Interviewer: What is the target?

Designer: An AIG2 family protein from Methanohalobium, possibly just one domain. The site combines strands and loops, with hydrophobic side chains, accessible backbone and acidic residues.

Interviewer: The target sequence is MYVFVYGTLKSGCVNSNLLNDADFISSASTIDKYTMLDFGIFPGVVEGNTSKIYGEVYDVDFNTLVSIDEFEGVWFCRDEVRLDNNIIAYMYFLVQIPDAFDNKYEIVESGNWQC

The starting nanobody, numbered sequentially, is EVQLLESGGGLVQAGDSLRLSCAASGRTNSDWSDGWFRQAPGKEREFVAAIQLIGGTTYYADSVKGRFTISRDNAKNTVYLQMNSLKPEDTAIYYCAAGNLLYKKRLRNPEHYAYWGQGTQVTVSS

Modelled complex:
């Protein structure tokens, strides 16, 4: 199962350990455009037309996918996206702005979040 | 407290146009998504259209695509539903709704909206 990560799960980022048992496939970007928000300590992606999203693709087993779903919690859900390397992968979409971050985010114009 | 008030409903003939308005008060930020739902007698409330709070992306039920347009005027805190080429099947009470929603599948589901207007009647005669 392919998962595309663009935030704190990326290699060298604070939560990359959740992917320790996953196979890294490549860096990639989305074919379609979206809008990435930066909340300071993590990003989130929503529908929009700002940029492609840049990140990393992993091949994960079911147990790892469940762990990622639990980590992403109630603020995110996954859906399929087409990547520039011809992979269809799960990407996590922000479903609402958490109350603690109301009006406390910036748009990431590049679509490439740096931890 | 957030309050939503619909207006612009009425009785029209098939093929006519109407514009519904949803004026919001008590909103503390501009980051809300807005939706329009409708309920015909004896039917469940159904999705009509939504506009996403960030980026302004719009969503429509298949039955209204190409005929209805949702838009938002942030300066007036008002959401509009322009309804063209009305059909008798569009007869319903139309409700506006608002919530902190960003995901396209949740925007179509009335259970995810926190705030609702009282509704405005639209009646389309043949």
């Amino acid at each position: 199962m392919y998962v595309f990560v663009y935030g704190t799960l990326k290699s060298g980022c604070v939560n990359s350990n959740l992917l320790n048992d996953a196979d890294f496939i490549s860096s990639a970007s989305t074919i379609d455009k979206y809008t990435m928000l930066d909340f300071g300590i993590f990003p989130g992606v929503v529908e929009g037309n700002t940029s492609k999203i840049y990140g990393e693709v992993y091949d994960v087993d079911f147990n790892t996918l469940v762990s990622i779903d639990e980590f992403e919690g109630v603020w995110f859900c996954r859906d399929e996206v087409r990547l520039d390397n011809n992979i269809i992968a799960y990407m996590y979409f922000l479903v609402q702005i958490p109350d603690a971050f109301d009006n406390k985010y910036e748009i990431v114009e590049s679509g490439n979040w740096q931890c | 407290e957030v309050q939503l008030l619909e207006s612009g409903g009425g009785l029209v003939q098939a093929g006519d146009s109407l514009r519904l308005s949803c004026a919001a008060s008590g909103r503390t930020n501009s980051d809300w998504s807005d939706g329009w739902f409708r309920q015909a007698p004896g039917k469940e409330r159904e999705f009509v259209a939504a506009i996403q709070l960030i980026g302004g992306t719009t969503y429509y039920a298949d039955s209204v695509k190409g005929r209805f347009t949702i838009s938002r005027d942030n300066a007036k805190n008002t959401v509009y539903l322009q309804m063209n080429s009305l059909k008798p099947e569009d007869t319903a009470i139309y409700y506006c709704a608002a919530g902190n929603l960003l995901y396209k599948k949740r925007l179509r589901n009335p259970e995810h909206y926190a705030y609702w207007g009282q509704g405005t009647q639209v009646t389309v005669s043949s």

How do they meet?

Designer: Mainly through the binder's CDR3, which lies against target residues Phe93 to Ile97 and forms salt bridges with Glu47 and Asp79. All structures and binding effects here are computed estimates, untested by experiment.

Interviewer: What happens with the binder replacements Asp31Lys, Ile54Val, Thr57Val and Leu102Ile?

Designer: They are predicted to boost binding, making this design the current lead. In CDR1, Lys31 gives up a hydrogen bond to target Tyr105 but removes a negative charge near target Asp102, plausibly easing repulsion. In CDR2, Val54 keeps target Leu37 and trades Ile97 and Tyr105 for Val46. Positions 57 and 102 keep their contacts. No single replacement can take the credit.

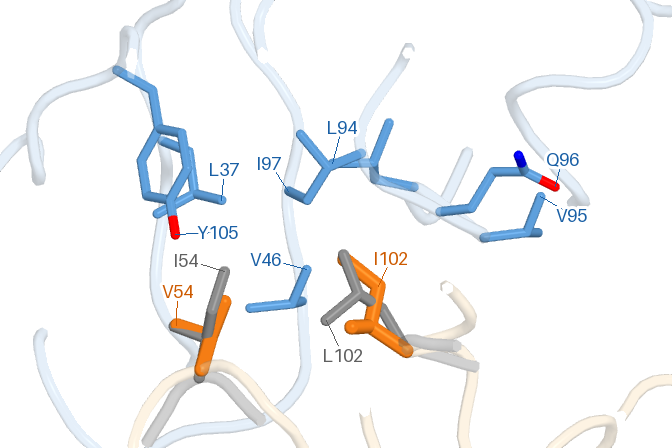
Leu102Ile and Ile54Val near target Leu37, Val46 and Val95, with old side chains gray, new ones orange and target residues blue. These views use one predicted model apiece and draw its polar contacts as dashes; the text counts only contacts that most of the models share.

Interviewer: And Lys104Ser with His112Asn, both in CDR3?

Designer: Predicted affinity is about unchanged, so the current lead stays. The salt bridge to target Glu47 disappears, but Ser104 and binder Tyr59 hydrogen-bond to that glutamate, perhaps compensating. Position 112 makes no lasting contact either way.

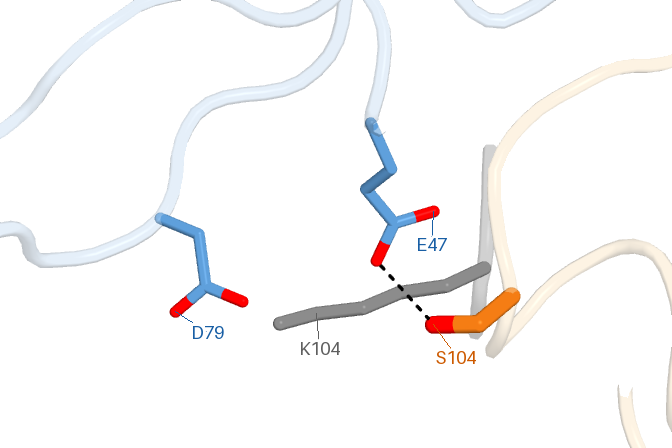
Lys104Ser beside target Glu47 and Asp79.

Interviewer: What about Lys104Ser with Ala114Asp?

Designer: Again predicted binding holds steady, and neither is kept. The same hydrogen bonds form, while position 114 stays off the target. Glu47 seems to accept neutral donors in place of a positive charge.

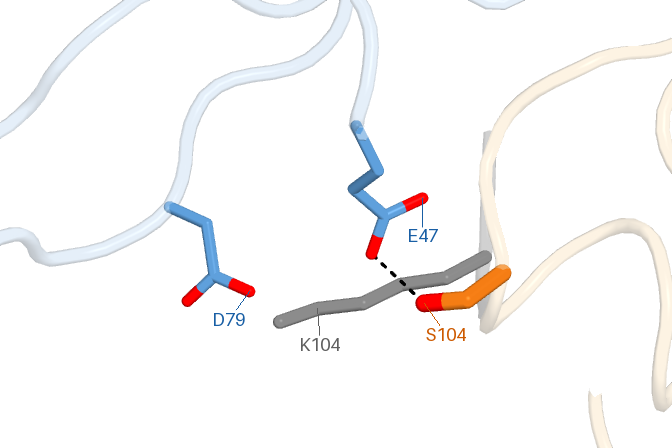
Lys104Ser with target Glu47 and Asp79.

Interviewer: How do Asn29Ser, Gln52Tyr, Ile102Leu and Tyr103Ile fare?

Designer: Predicted affinity decreases sharply, and no reliable binding arrangement emerges. In the current lead, Gln52 hydrogen-bonds to the backbone of target Glu47. Tyr103 rests against target Cys77, Phe93 and Val95 and hydrogen-bonds to Asp79. Isoleucine lacks both its ring and its hydroxyl, a plausible cause, though the other replacements may contribute.

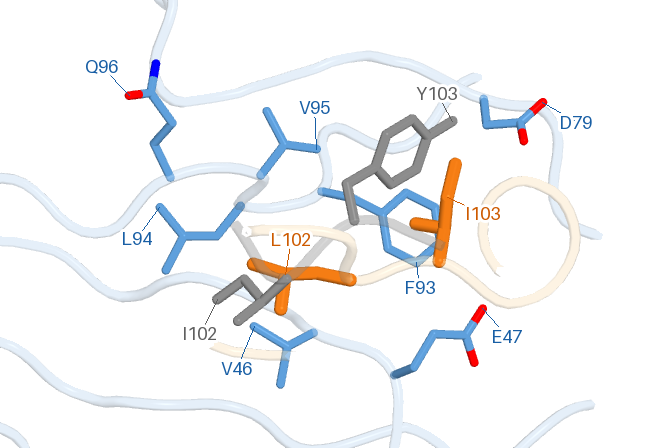
Ile102Leu and Tyr103Ile near target Val46, Asp79, Phe93 and Val95.

Interviewer: Suppose we take Ser30Thr, Leu53Phe, Asn100Asp and Ile102Pro?

Designer: That set is predicted to diminish binding greatly, leaving the complex uncertain. Binder Ser30 and Leu53 only graze the target, but Ile102 forms a backbone-to-backbone hydrogen bond with target Val95. Proline has no amide hydrogen and constrains the loop, so it may disrupt that pairing. Asp100 also lacks the donor group Asn100 offers the backbone of target Ile97.

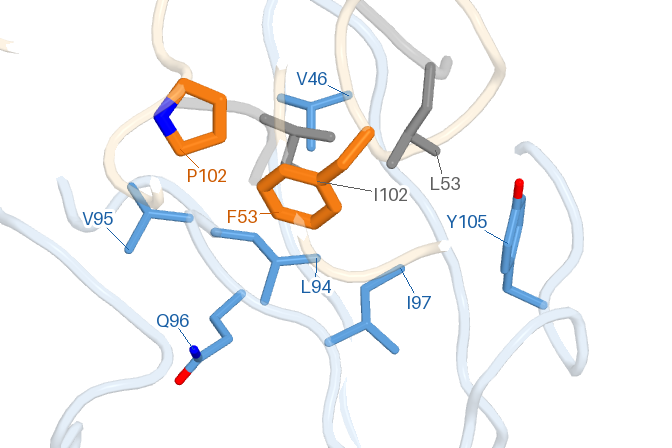
Ile102Pro and Leu53Phe near target Val46, Val95, Ile97 and Tyr105.

Interviewer: And Asn100Leu with Leu101Ile?

Designer: Predicted affinity decreases. Leu100 loses the hydrogen bond to target Ile97 and only brushes the loop, while Ile101, like the leucine before it, hardly reaches target Val95. A polar contact seems to be surrendered without useful packing in return.

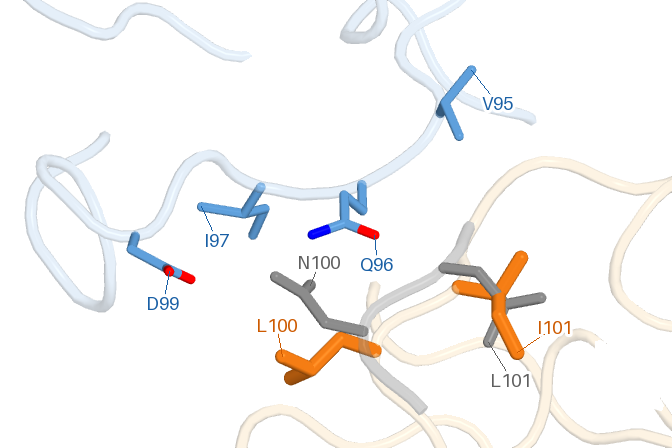
Asn100Leu and Leu101Ile beside target Val95, Gln96 and Ile97.

Interviewer: What do Asn29Phe and Asn100Thr do?

Designer: They are predicted to diminish binding. Thr100 also drops the bond to Ile97, and Phe29 loses the asparagine's faint contact with target Asp102 and Asn103. Either could be responsible.

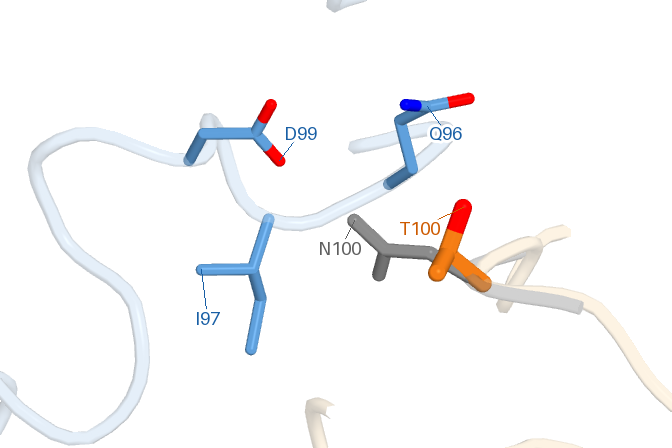
Asn100Thr near target Gln96, Ile97 and Asp99.

Interviewer: And Asn100Thr with Leu101Ser?

Designer: Predicted affinity increases, and this becomes the current lead. Thr100 still makes only glancing contact, but Ser101 hydrogen-bonds to the backbone of target Val95, which leucine's side chain cannot do. Binder Ser30 also gains a bond to target Asn103. Comparison with the previous design points toward the serine, though restoring Asn29 could matter too.

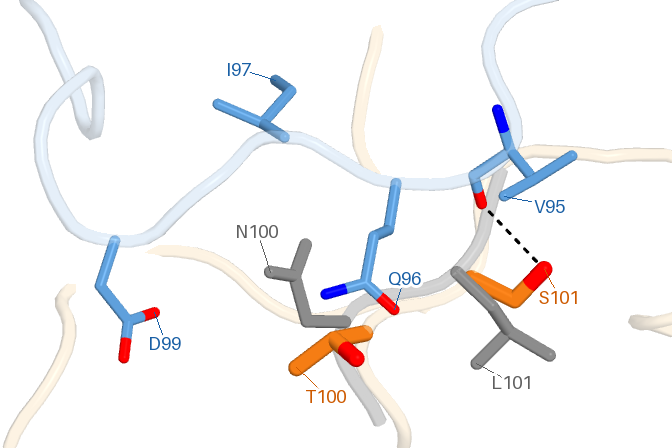
Asn100Thr and Leu101Ser beside target Val95, Gln96 and Ile97.

Interviewer: From there, what about Thr100Trp and Tyr103Asp?

Designer: Predicted affinity decreases steeply, with no dependable placement of the binder. Aspartate removes the ring that covers target Cys77, Phe93 and Val95, and would put negative charge near Asp79. That looks unfavorable, but the bulk of Trp100 may also interfere.

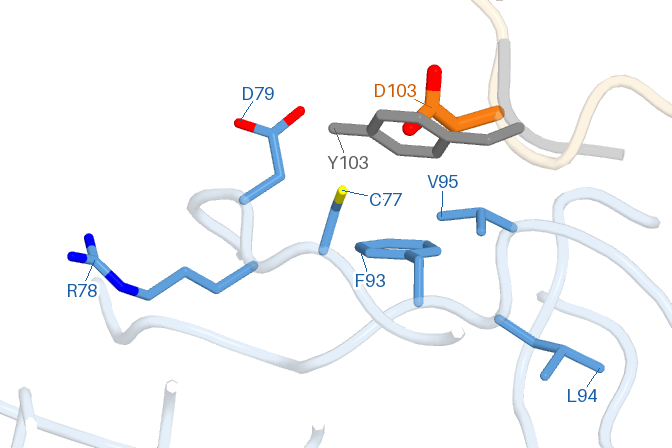
Tyr103Asp laid onto the earlier design's pose, near target Cys77, Asp79, Phe93 and Val95.

Interviewer: What comes of Lys31Leu with Ile102Leu?

Designer: The pair is predicted to diminish binding. Position 31 has no stable contact before or after. Leu102 keeps the backbone bond to target Val95 but loses packing against Leu94 and Val95, suggesting a poorer fit. Binder Ser30 shifts from target Asn103 to Asp102, and binder Trp32 gains packing on Ile97 and Tyr105, apparently without making up the difference.

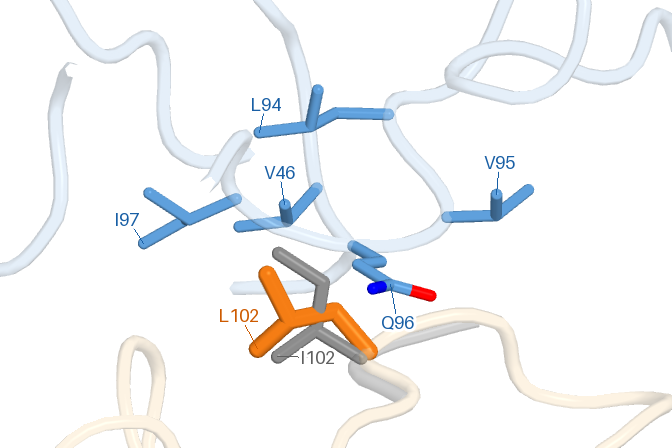
Ile102Leu among target Val46, Leu94, Val95, Gln96 and Ile97.

Interviewer: And Gln52Ser with Ile102Leu?

Designer: Here too, predicted affinity decreases. Leucine keeps isoleucine's contacts this time, but Ser52 seems too short to reach the backbone of target Glu47. That missing hydrogen bond is a likely cost, and Ser30's bond to Asn103 goes as well.

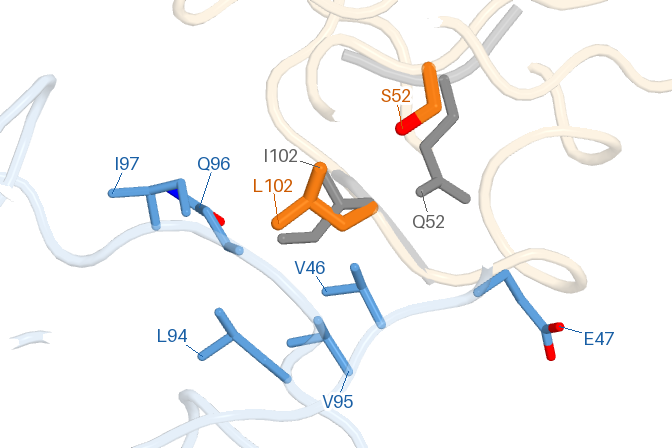
Ile102Leu and Gln52Ser near target Val46, Glu47 and Val95.

Interviewer: How about Asn29Leu and Ile102Ser?

Designer: They are predicted to diminish binding substantially. Position 29 stays clear of the target. Ser102 still touches target Val46 and hydrogen-bonds to the backbone of Leu94, but loses the packing along Leu94 to Ile97 and the backbone pairing with Val95. A small polar residue probably leaves this hydrophobic patch underfilled.

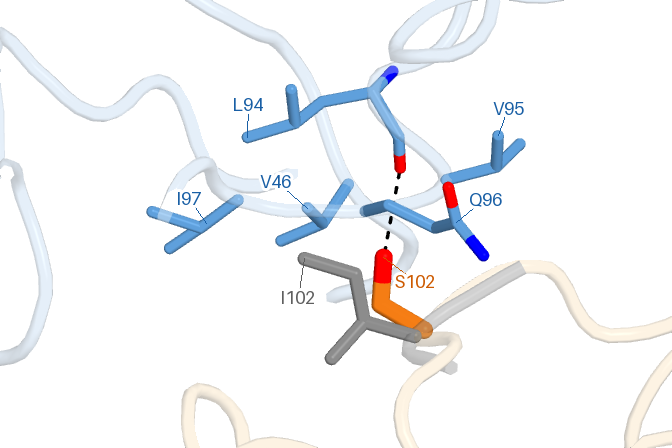
Ile102Ser among target Val46, Leu94, Val95 and Ile97.

Interviewer: What follows from Thr100Pro with Arg106Glu?

Designer: Predicted affinity stays about level, and the current lead stands. Pro100 gains packing against target Gln96, while Glu106 largely loses arginine's contact with Val95. These effects may cancel, or both may be small.

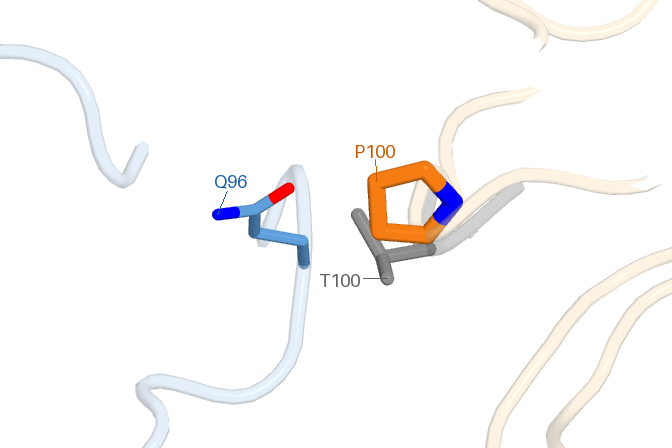
Thr100Pro beside target Gln96.

Interviewer: And Lys31His with Gln52Lys?

Designer: A large decrease in predicted affinity, with no trustworthy model of the complex. Lysine might seem suited to target Glu47, but Gln52 bonds to that residue's backbone, where geometry may matter more than charge. His31 could contribute, although Lys31 has no persistent contact to lose.

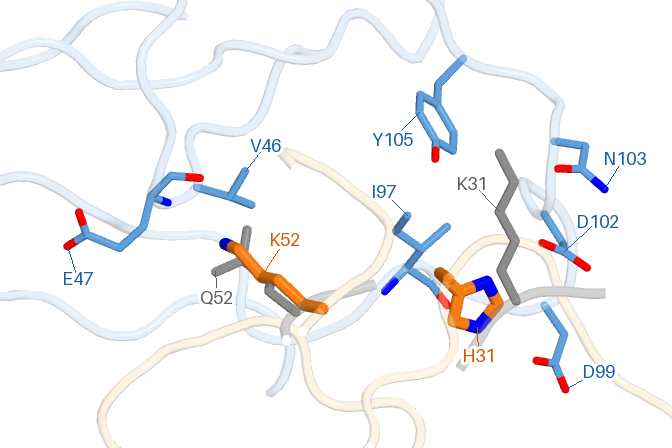
Lys31His and Gln52Lys laid onto the earlier design's pose, near target Glu47, Asp102 and Tyr105.

Interviewer: What about Gly99Thr and Thr100Lys?

Designer: They are predicted to boost binding, and both enter the current lead. Lys100 lies against target Gln96, which threonine only skims, and its charge may suit this acidic surface, though it forms no salt bridge. Thr99 makes no regular contact but could stiffen CDR3. Pro100 also packs on Gln96, so that contact alone may not explain the gain. Ser30's bond to Asn103 is lost, suggesting it is dispensable.

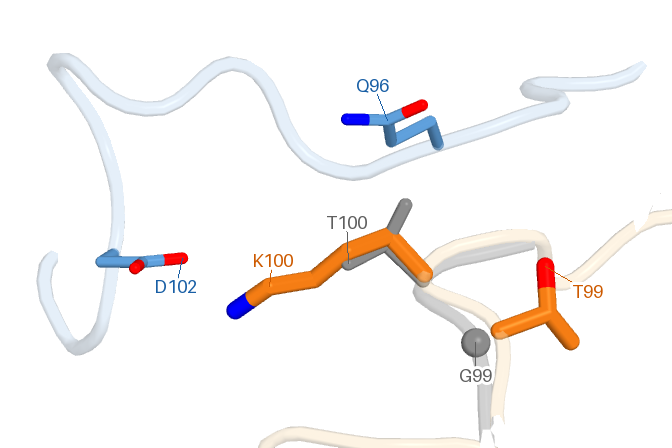
Thr100Lys and Gly99Thr near target Gln96 and Asp102.

Interviewer: And Lys100Gly with Arg106Gly?

Designer: Predicted affinity decreases markedly, and the binder's position becomes uncertain. Glycines remove the side chains resting on target Gln96 and Val95, take away positive charge and probably loosen CDR3. These effects cannot be separated.

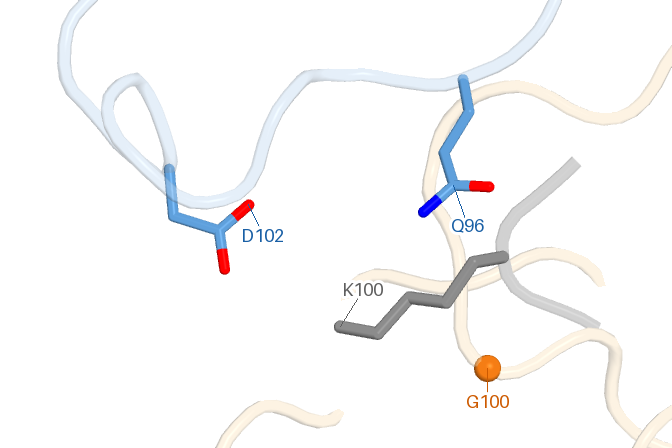
Lys100Gly laid onto the earlier design's pose, near target Gln96 and Asp102.

Interviewer: Which design is best overall?

Designer: The one carrying Asp31Lys, Ile54Val, Thr57Val, Gly99Thr, Asn100Lys, Leu101Ser and Leu102Ile. Its predicted affinity is far above the starting design's, and its interface is modeled with confidence.

Its sequence is EVQLLESGGGLVQAGDSLRLSCAASGRTNSKWSDGWFRQAPGKEREFVAAIQLVGGVTYYADSVKGRFTISRDNAKNTVYLQMNSLKPEDTAIYYCAATKSIYKKRLRNPEHYAYWGQGTQVTVSS

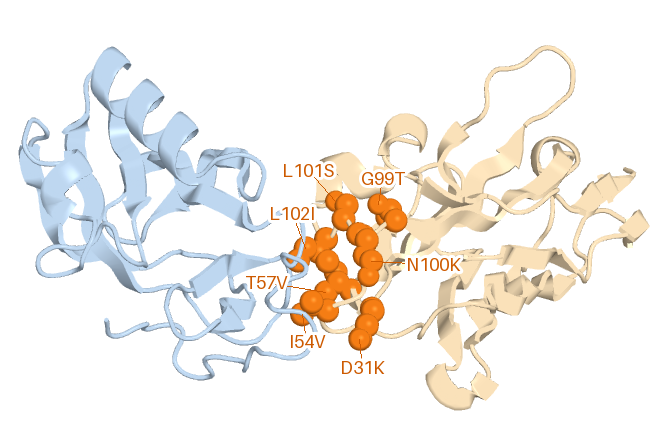
The whole final complex, with the target pale blue, the binder pale orange and side chains that differ from the start as orange spheres.

Interviewer: So what does this target want from a binder?

Designer: The predictions favor a CDR3 anchored along target Leu94 to Gln96. Binder position 102 suits a branched hydrophobic residue such as isoleucine, covering target Val46 and pairing with the backbone of Val95. Position 103 suits tyrosine, with its ring against Cys77, Phe93 and Val95 and its hydroxyl toward Asp79. A small donor at 101 can reach the Val95 backbone, while long side chains at 100 and 106 rest on Gln96 and Val95.

Around that core, they favor lysine at 105 for target Asp79, and lysine or serine at 104 for Glu47. In CDR2, glutamine at 52 reaches the Glu47 backbone, and valines at 54 and 57 lie against Leu37, Val46 and Glu47.

Since replacements come in groups, the warnings are inferences: avoid proline or serine at 102, replacing Tyr103 or Gln52, glycines at both 100 and 106, and negative charge facing the target's aspartates.